# Mutating a nanobody against an archaeal cupin protein

Target, an archaeal cupin type-2 domain-containing protein: MSRIEVVRGSELGVGDSTQGIIRRKAFDSETAIVSLSQVAPGIVSGWHHHGTRQLYGFIVSGRLQLEYFLSKQEIADLNVGDFFYIPAELVHRDLNPNKDRELVVVNILVGSGPAVINVDSPSGKIR

Starting nanobody: EVQLVESGGGLVQPGGSLRLSCAASGFTFSDALYIGWVRRAPGKGEELVAYIFRIIGLTDYADSVKGRFTISADISKNTAYLQMNSLRVEDTAVYYCAKLENVFSIPSDHWGQGTLVTVSS

Predicted starting complex, target first:
Amino acid sequence: MSRIEVVRGSELGVGDSTQGIIRRKAFDSETAIVSLSQVAPGIVSGWHHHGTRQLYGFIVSGRLQLEYFLSKQEIADLNVGDFFYIPAELVHRDLNPNKDRELVVVNILVGSGPAVINVDSPSGKIR
Amino acid sequence: EVQLVESGGGLVQPGGSLRLSCAASGFTFSDALYIGWVRRAPGKGEELVAYIFRIIGLTDYADSVKGRFTISADISKNTAYLQMNSLRVEDTAVYYCAKLENVFSIPSDHWGQGTLVTVSS
Repeated sequence: MSRIEVVRGSELGVGDSTQGIIRRKAFDSETAIVSLSQVAPGIVSGWHHHGTRQLYGFIVSGRLQLEYFLSKQEIADLNVGDFFYIPAELVHRDLNPNKDRELVVVNILVGSGPAVINVDSPSGKIR
Repeated sequence: EVQLVESGGGLVQPGGSLRLSCAASGFTFSDALYIGWVRRAPGKGEELVAYIFRIIGLTDYADSVKGRFTISADISKNTAYLQMNSLRVEDTAVYYCAKLENVFSIPSDHWGQGTLVTVSS
């Protein structure tokens, strides 16, 4: 890459969206996926991880709770202006706990491989 | 005091055009996550027909109006607009502007009086 690339926010298209989540992809390269997500009030995602990818995030608006398990339940509670990091292979789920305010979050998935791997439980077993 | 004043509605024939305006006071659209237009047709629920995702400057539209309606805003005047072209009888509704916290659900008790658009021959 020999020049600075710019993606205008006004020109972002809808990518791989799910019920209650609109994902808008800015970059999708061999080394990173950069996106902005709009997450409906009250949405609780399924359990998932990002395979070998590492995730760096930033809360643009709203509130995010990340639930995961080590020896017991852990919750990272994030507010506007917070940055966060999710290690590779760590099973978690996302909660927007607000009942009427949307979560807007920037996600940077570093590395390669599948962006999301859904699992049935916090233990992470895929069948 | 928070107020929203919609204007520009009226009676128009099918295929015609109208431009709606919404002046806000008591708060600023510069602080809004979304600026939107919602309509309520007689006997029907609310429909979000257009919005501006203000942080990124993106506009989006309901499929029912895409290509015919254009939302815009003048933040310095704290005013939103809806240009409605190629109007159809099914566009008949009371139109409300809103500051929205999300585009997935529509709170009904934070709107102004609305402006009536009637499309008929």

The site comprises target strand residues, including Ile22, Arg24, Gln38 and Val104, and loop residues around Ser10, Pro41 and Glu102. Numbering is sequential along each chain and follows no antibody scheme. However plausible they look, all structures and binding effects here are computed, not measured. Each round mutates the parent, the best design so far.

## Round 1: F104Y

With F104Y, the nanobody is predicted to bind about as before. Its CDR3 residue Phe104 lies against target Gly20, Ile22, Gln38, Val39, Ala40 and Glu102. Tyrosine keeps Ala40 and Glu102, reaches Pro41 and hydrogen-bonds to Glu102, which may offset the lost packing. The parent is unchanged.

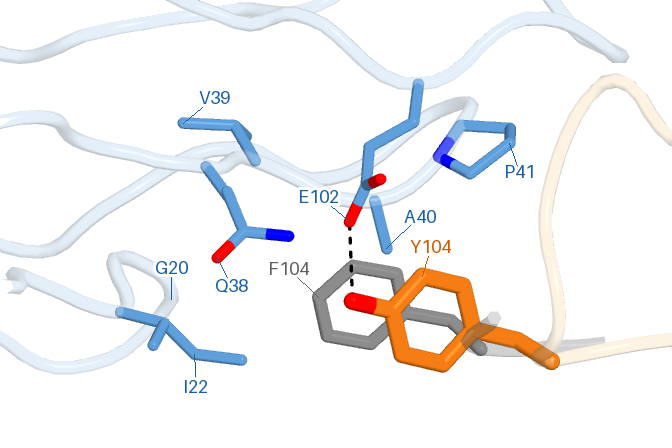
F104Y near target Ile22, Pro41 and Glu102, with the old side chain gray, the new one orange and target residues blue. These views use one predicted model apiece and draw its polar contacts as dashes; the description keeps to bonds found in a majority of the models.

## Round 2: L58S/E101K/P107G

In predicted binding, L58S/E101K/P107G is a large step backward and is discarded. In the parent, Leu58 rests against target Ser10, Leu12 and Arg24, Glu101 forms a salt bridge with target Arg101, and Pro107 makes no lasting contact. The variant cannot be placed reliably, so no single mutation can be blamed.

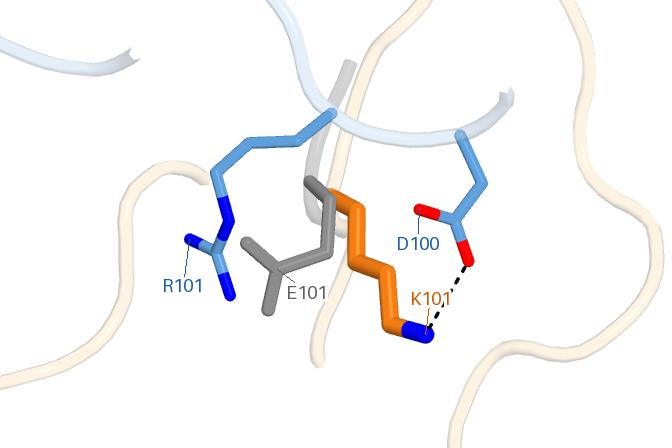
E101K beside target Asp100 and Arg101.

## Round 3: I56H/N102W/F104D

Relative to the parent, I56H/N102W/F104D is expected to bind far worse and is dropped. Binder Ile56 originally touches target Gly9, while Asn102 hydrogen-bonds to the backbone of target Asp100. The new contacts are uncertain, but tryptophan may crowd that loop, and aspartate puts a charge where Phe104 offers a nonpolar ring.

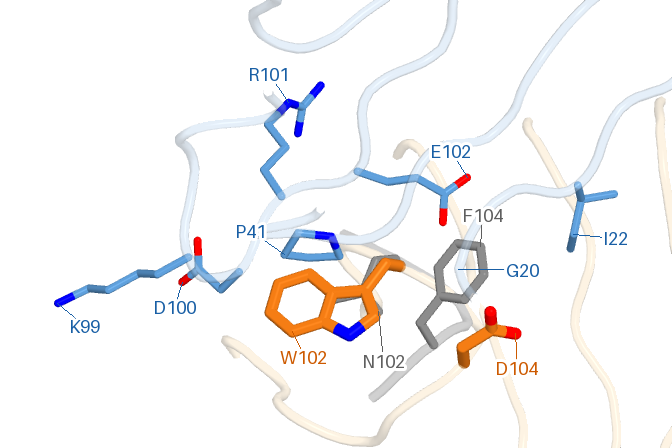
F104D and N102W overlaid on the parent's pose, near target Ile22, Asp100 and Glu102.

## Round 4: I56L/E101K/F104Y

For I56L/E101K/F104Y, computed affinity is greatly diminished, and the parent stays. No dependable binding geometry emerges. Since F104Y alone is tolerated, the loss presumably involves reshaping binder Ile56 beside target Gly9, reversing the charge beside target Arg101, or the mutations acting together.

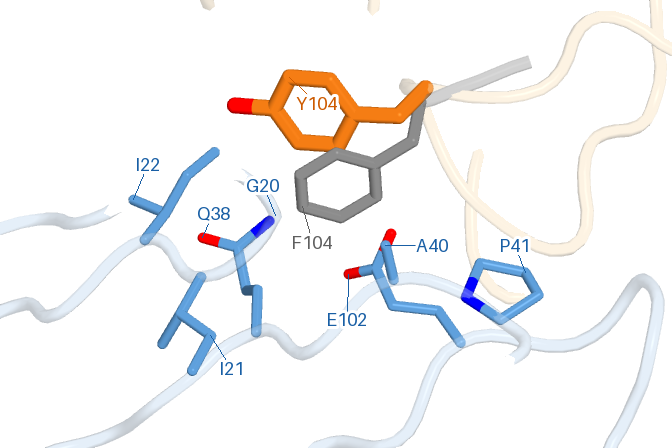
F104Y overlaid on the parent's pose, near target Ile22, Ala40 and Glu102.

## Round 5: F104V

Following F104V, the modelled complex is less stable, so phenylalanine stays. The variant's contacts are unresolved, but valine is probably too short to span the surface from target Ile22 to Glu102. Together with the tolerated tyrosine, this suggests a preference for a broad aromatic ring.

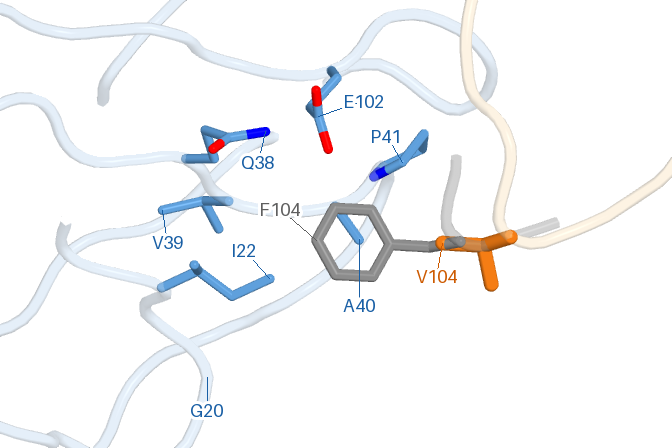
F104V among target Gly20, Ile22, Gln38 and Glu102.

## Round 6: F53T/I56N/E101Y

Carrying F53T/I56N/E101Y, the nanobody is predicted to bind much less readily, and the set is rejected. The parent's Phe53 contacts target Leu36, Gln38 and Val104. Making CDR2 more polar while removing the charge paired with target Arg101 could weaken separate patches, though the variant's placement is unclear.

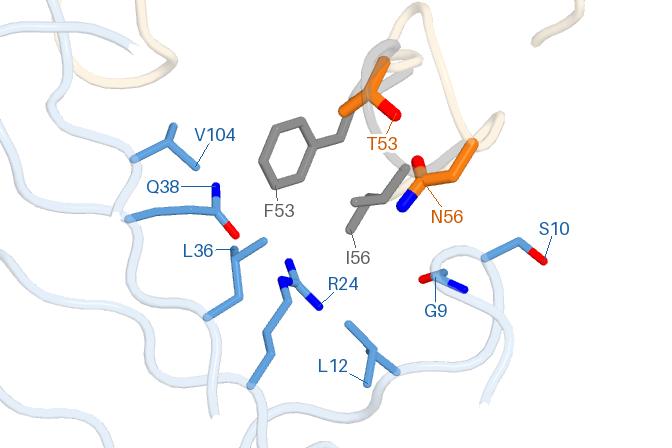
I56N and F53T overlaid on the parent's pose, near target Gly9, Leu36 and Gln38.

## Round 7: L33F/I56L/V103A

L33F/I56L/V103A is a major setback for modelled binding and is not kept. In the parent, Leu33 touches target Val104, and the Val103 backbone hydrogen-bonds to target Glu102. The replacements are all nonpolar, which hints that shape matters, but there is no trustworthy structure to confirm this.

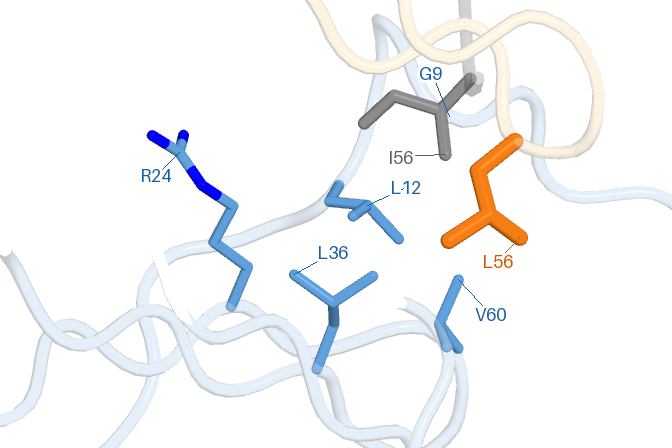
I56L near target Gly9, Leu12 and Leu36.

## Round 8: Y34A/G57W/L58S

Against the parent, Y34A/G57W/L58S is predicted to bind far worse and is set aside. Alanine cannot reproduce the hydrogen bonds from binder Tyr34 to target Gln38 and Glu102. Tryptophan may also fit poorly where Gly57 grazes target Ser10, although the new arrangement is undetermined.

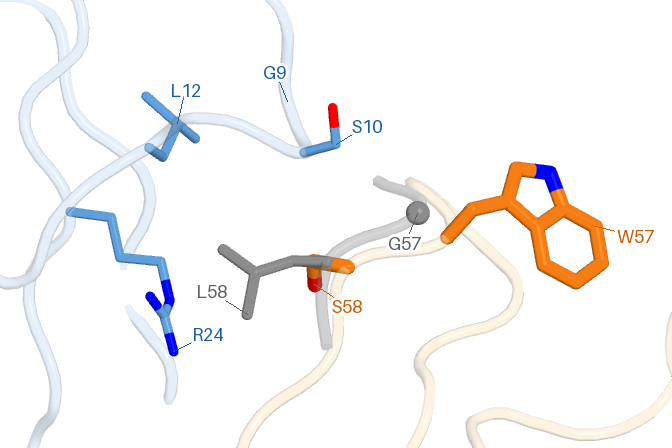
L58S and G57W overlaid on the parent's pose, near target Ser10, Leu12 and Arg24.

## Round 9: F29I/L58S/S108F

Expected affinity falls with F29I/L58S/S108F, leaving the parent in place. Of these binder positions, only Leu58 steadily contacts the target beforehand. Losing its packing is the simplest explanation, but without a reliable model of the complex, indirect effects of the other mutations remain possible.

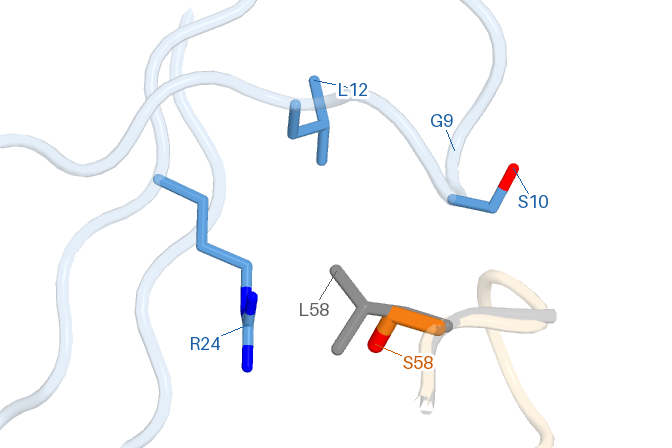
L58S beside target Ser10, Leu12 and Arg24.

## Round 10: L58S/E101K/N102D

After L58S/E101K/N102D, the computed complex is far less stable, and the parent stands. Aspartate lacks the hydrogen-bond donor of binder Asn102 and would bring negative charge near target Asp100 and Glu102. This may compound the shortening of Leu58, though the variant's contacts cannot be assigned.

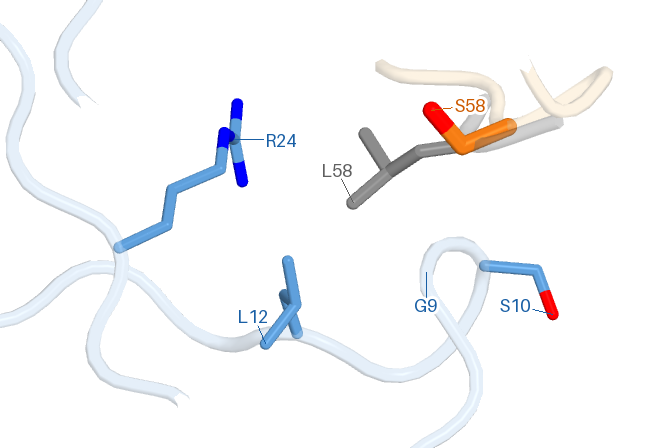
L58S overlaid on the parent's pose, beside target Ser10, Leu12 and Arg24.

## Round 11: L33H

With L33H, the nanobody is predicted to bind more readily and becomes the parent. Histidine gives up leucine's contact with target Val104 and only brushes Arg101, so the benefit may be indirect. Binder Gly57 gains a backbone hydrogen bond with target Ser10, and Leu58 reaches target Gln38, while binder Phe53 and Ile55 lose some packing.

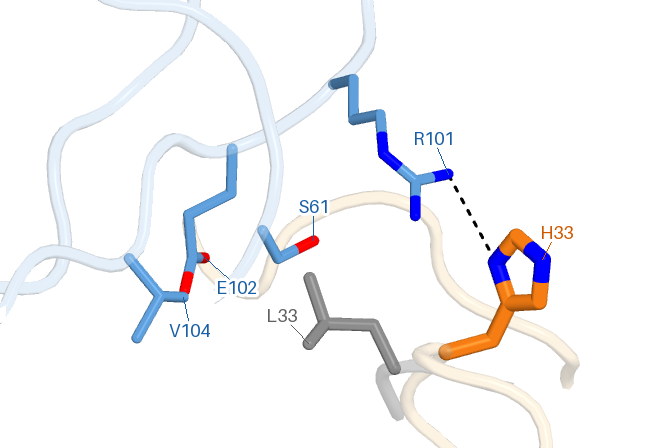
L33H near target Arg101, Glu102 and Val104.

## Round 12: Y51D/F53L/F104I

For predicted binding, Y51D/F53L/F104I is a long step back and is discarded. The parent's Tyr51 hydrogen-bonds to target Arg24, and its Phe53 lies against target Val60 and Val104. Removing these rings along with that of Phe104 plausibly costs substantial contact surface, although the variant has no well-defined placement.

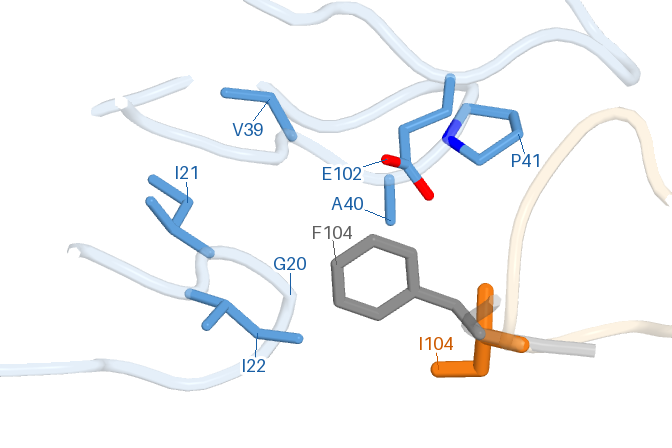
F104I overlaid on the parent's pose, near target Ile22, Val39 and Glu102.

## Round 13: H33L/Y34H/S105F

Relative to the parent, H33L/Y34H/S105F is expected to bind better and is carried forward. Restored Leu33 meets target Glu102 and Val104, and the CDR2 contact changes of round 11 reverse. His34 keeps tyrosine's hydrogen bond to target Glu102 but loses that to Gln38.

Where Ser105 has no stable contact, Phe105 sits against target Pro41. Aromatic rings pair well with proline, so this may contribute, but its effect is not isolated.

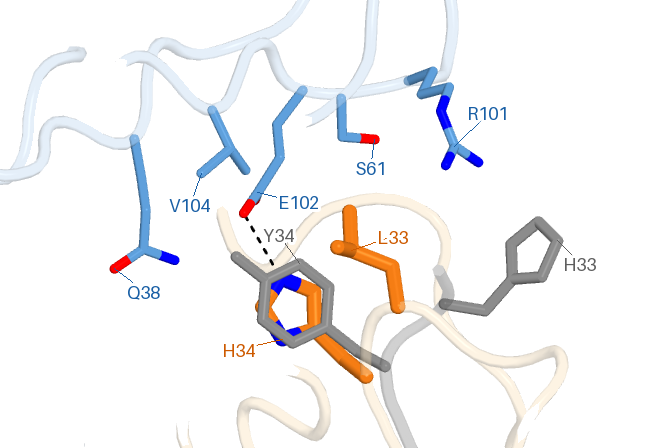
Y34H and H33L near target Gln38, Glu102 and Val104.

## Round 14: F53L/R54M/P107S

Computed affinity improves with F53L/R54M/P107S, which becomes the parent. Leu53 keeps phenylalanine's contact with target Gln38 but loses Leu36 and Val104. Met54, like the arginine it replaces, has no persistent contact, and Ser107 newly skims target Asp100. Binder Leu58 trades target Ser10 for Leu12. These changes do not clearly explain the gain.

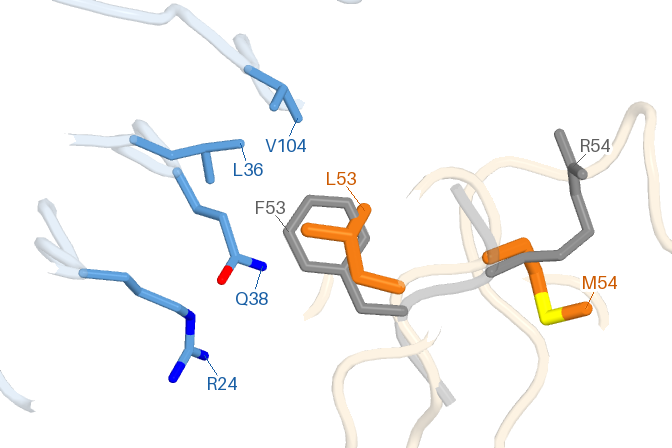
F53L and R54M with target Leu36, Gln38 and Val104.

## Round 15: E101K

Following E101K, the modelled complex is about equally stable, so the parent is retained. Lysine exchanges the salt bridge with target Arg101 for one with Asp100 and preserves the backbone hydrogen bond to Glu102. Binder Phe105 also reaches Asp100. These gains may balance repulsion from nearby Arg101, and they caution against blaming earlier losses on E101K alone.

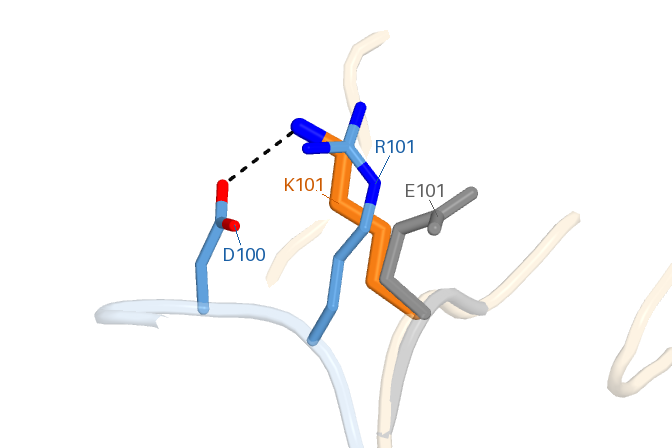
E101K beside target Asp100 and Arg101.

## The resulting design

The best design comes from round 14: EVQLVESGGGLVQPGGSLRLSCAASGFTFSDALHIGWVRRAPGKGEELVAYILMIIGLTDYADSVKGRFTISADISKNTAYLQMNSLRVEDTAVYYCAKLENVFFISSDHWGQGTLVTVSS

It carries Y34H/F53L/R54M/S105F/P107S and is predicted to bind far better than the starting nanobody, with a confidently modelled interface.

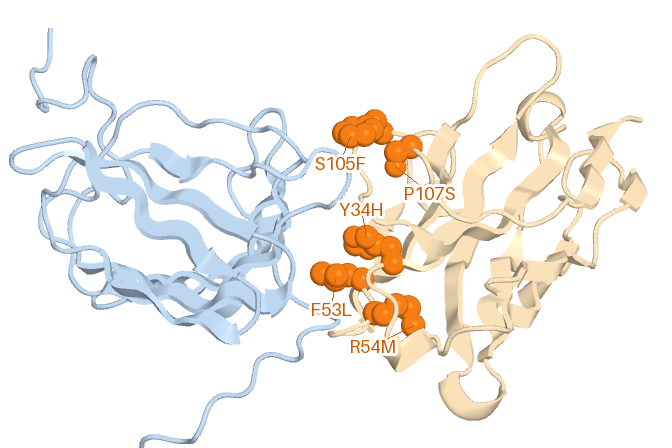
The final complex, with the target pale blue, the binder pale orange and side chains that differ from the start as orange spheres.

## What the target favors

In CDR3, the predictions favor an aromatic residue at 104, on the surface around target Ala40. The best design surrounds it with Asn102 bonding to target Asp100, Phe105 against target Pro41, and backbone hydrogen bonds from positions 101 and 103 to target Glu102. In this design, position 101 accepts glutamate or lysine. In CDR1, tyrosine or histidine at 34 also bonds to target Glu102.

In CDR2, the favored design keeps nonpolar Ile55, Ile56 and Leu58, while Tyr51 and Asp60 engage target Arg24. Position 53 need not be aromatic.

The clearest change to avoid is shrinking binder Phe104 to valine. Every variant that replaces Ile56 or Asn102, or carries L58S, is also predicted to bind worse, although those mutations occur only in combinations.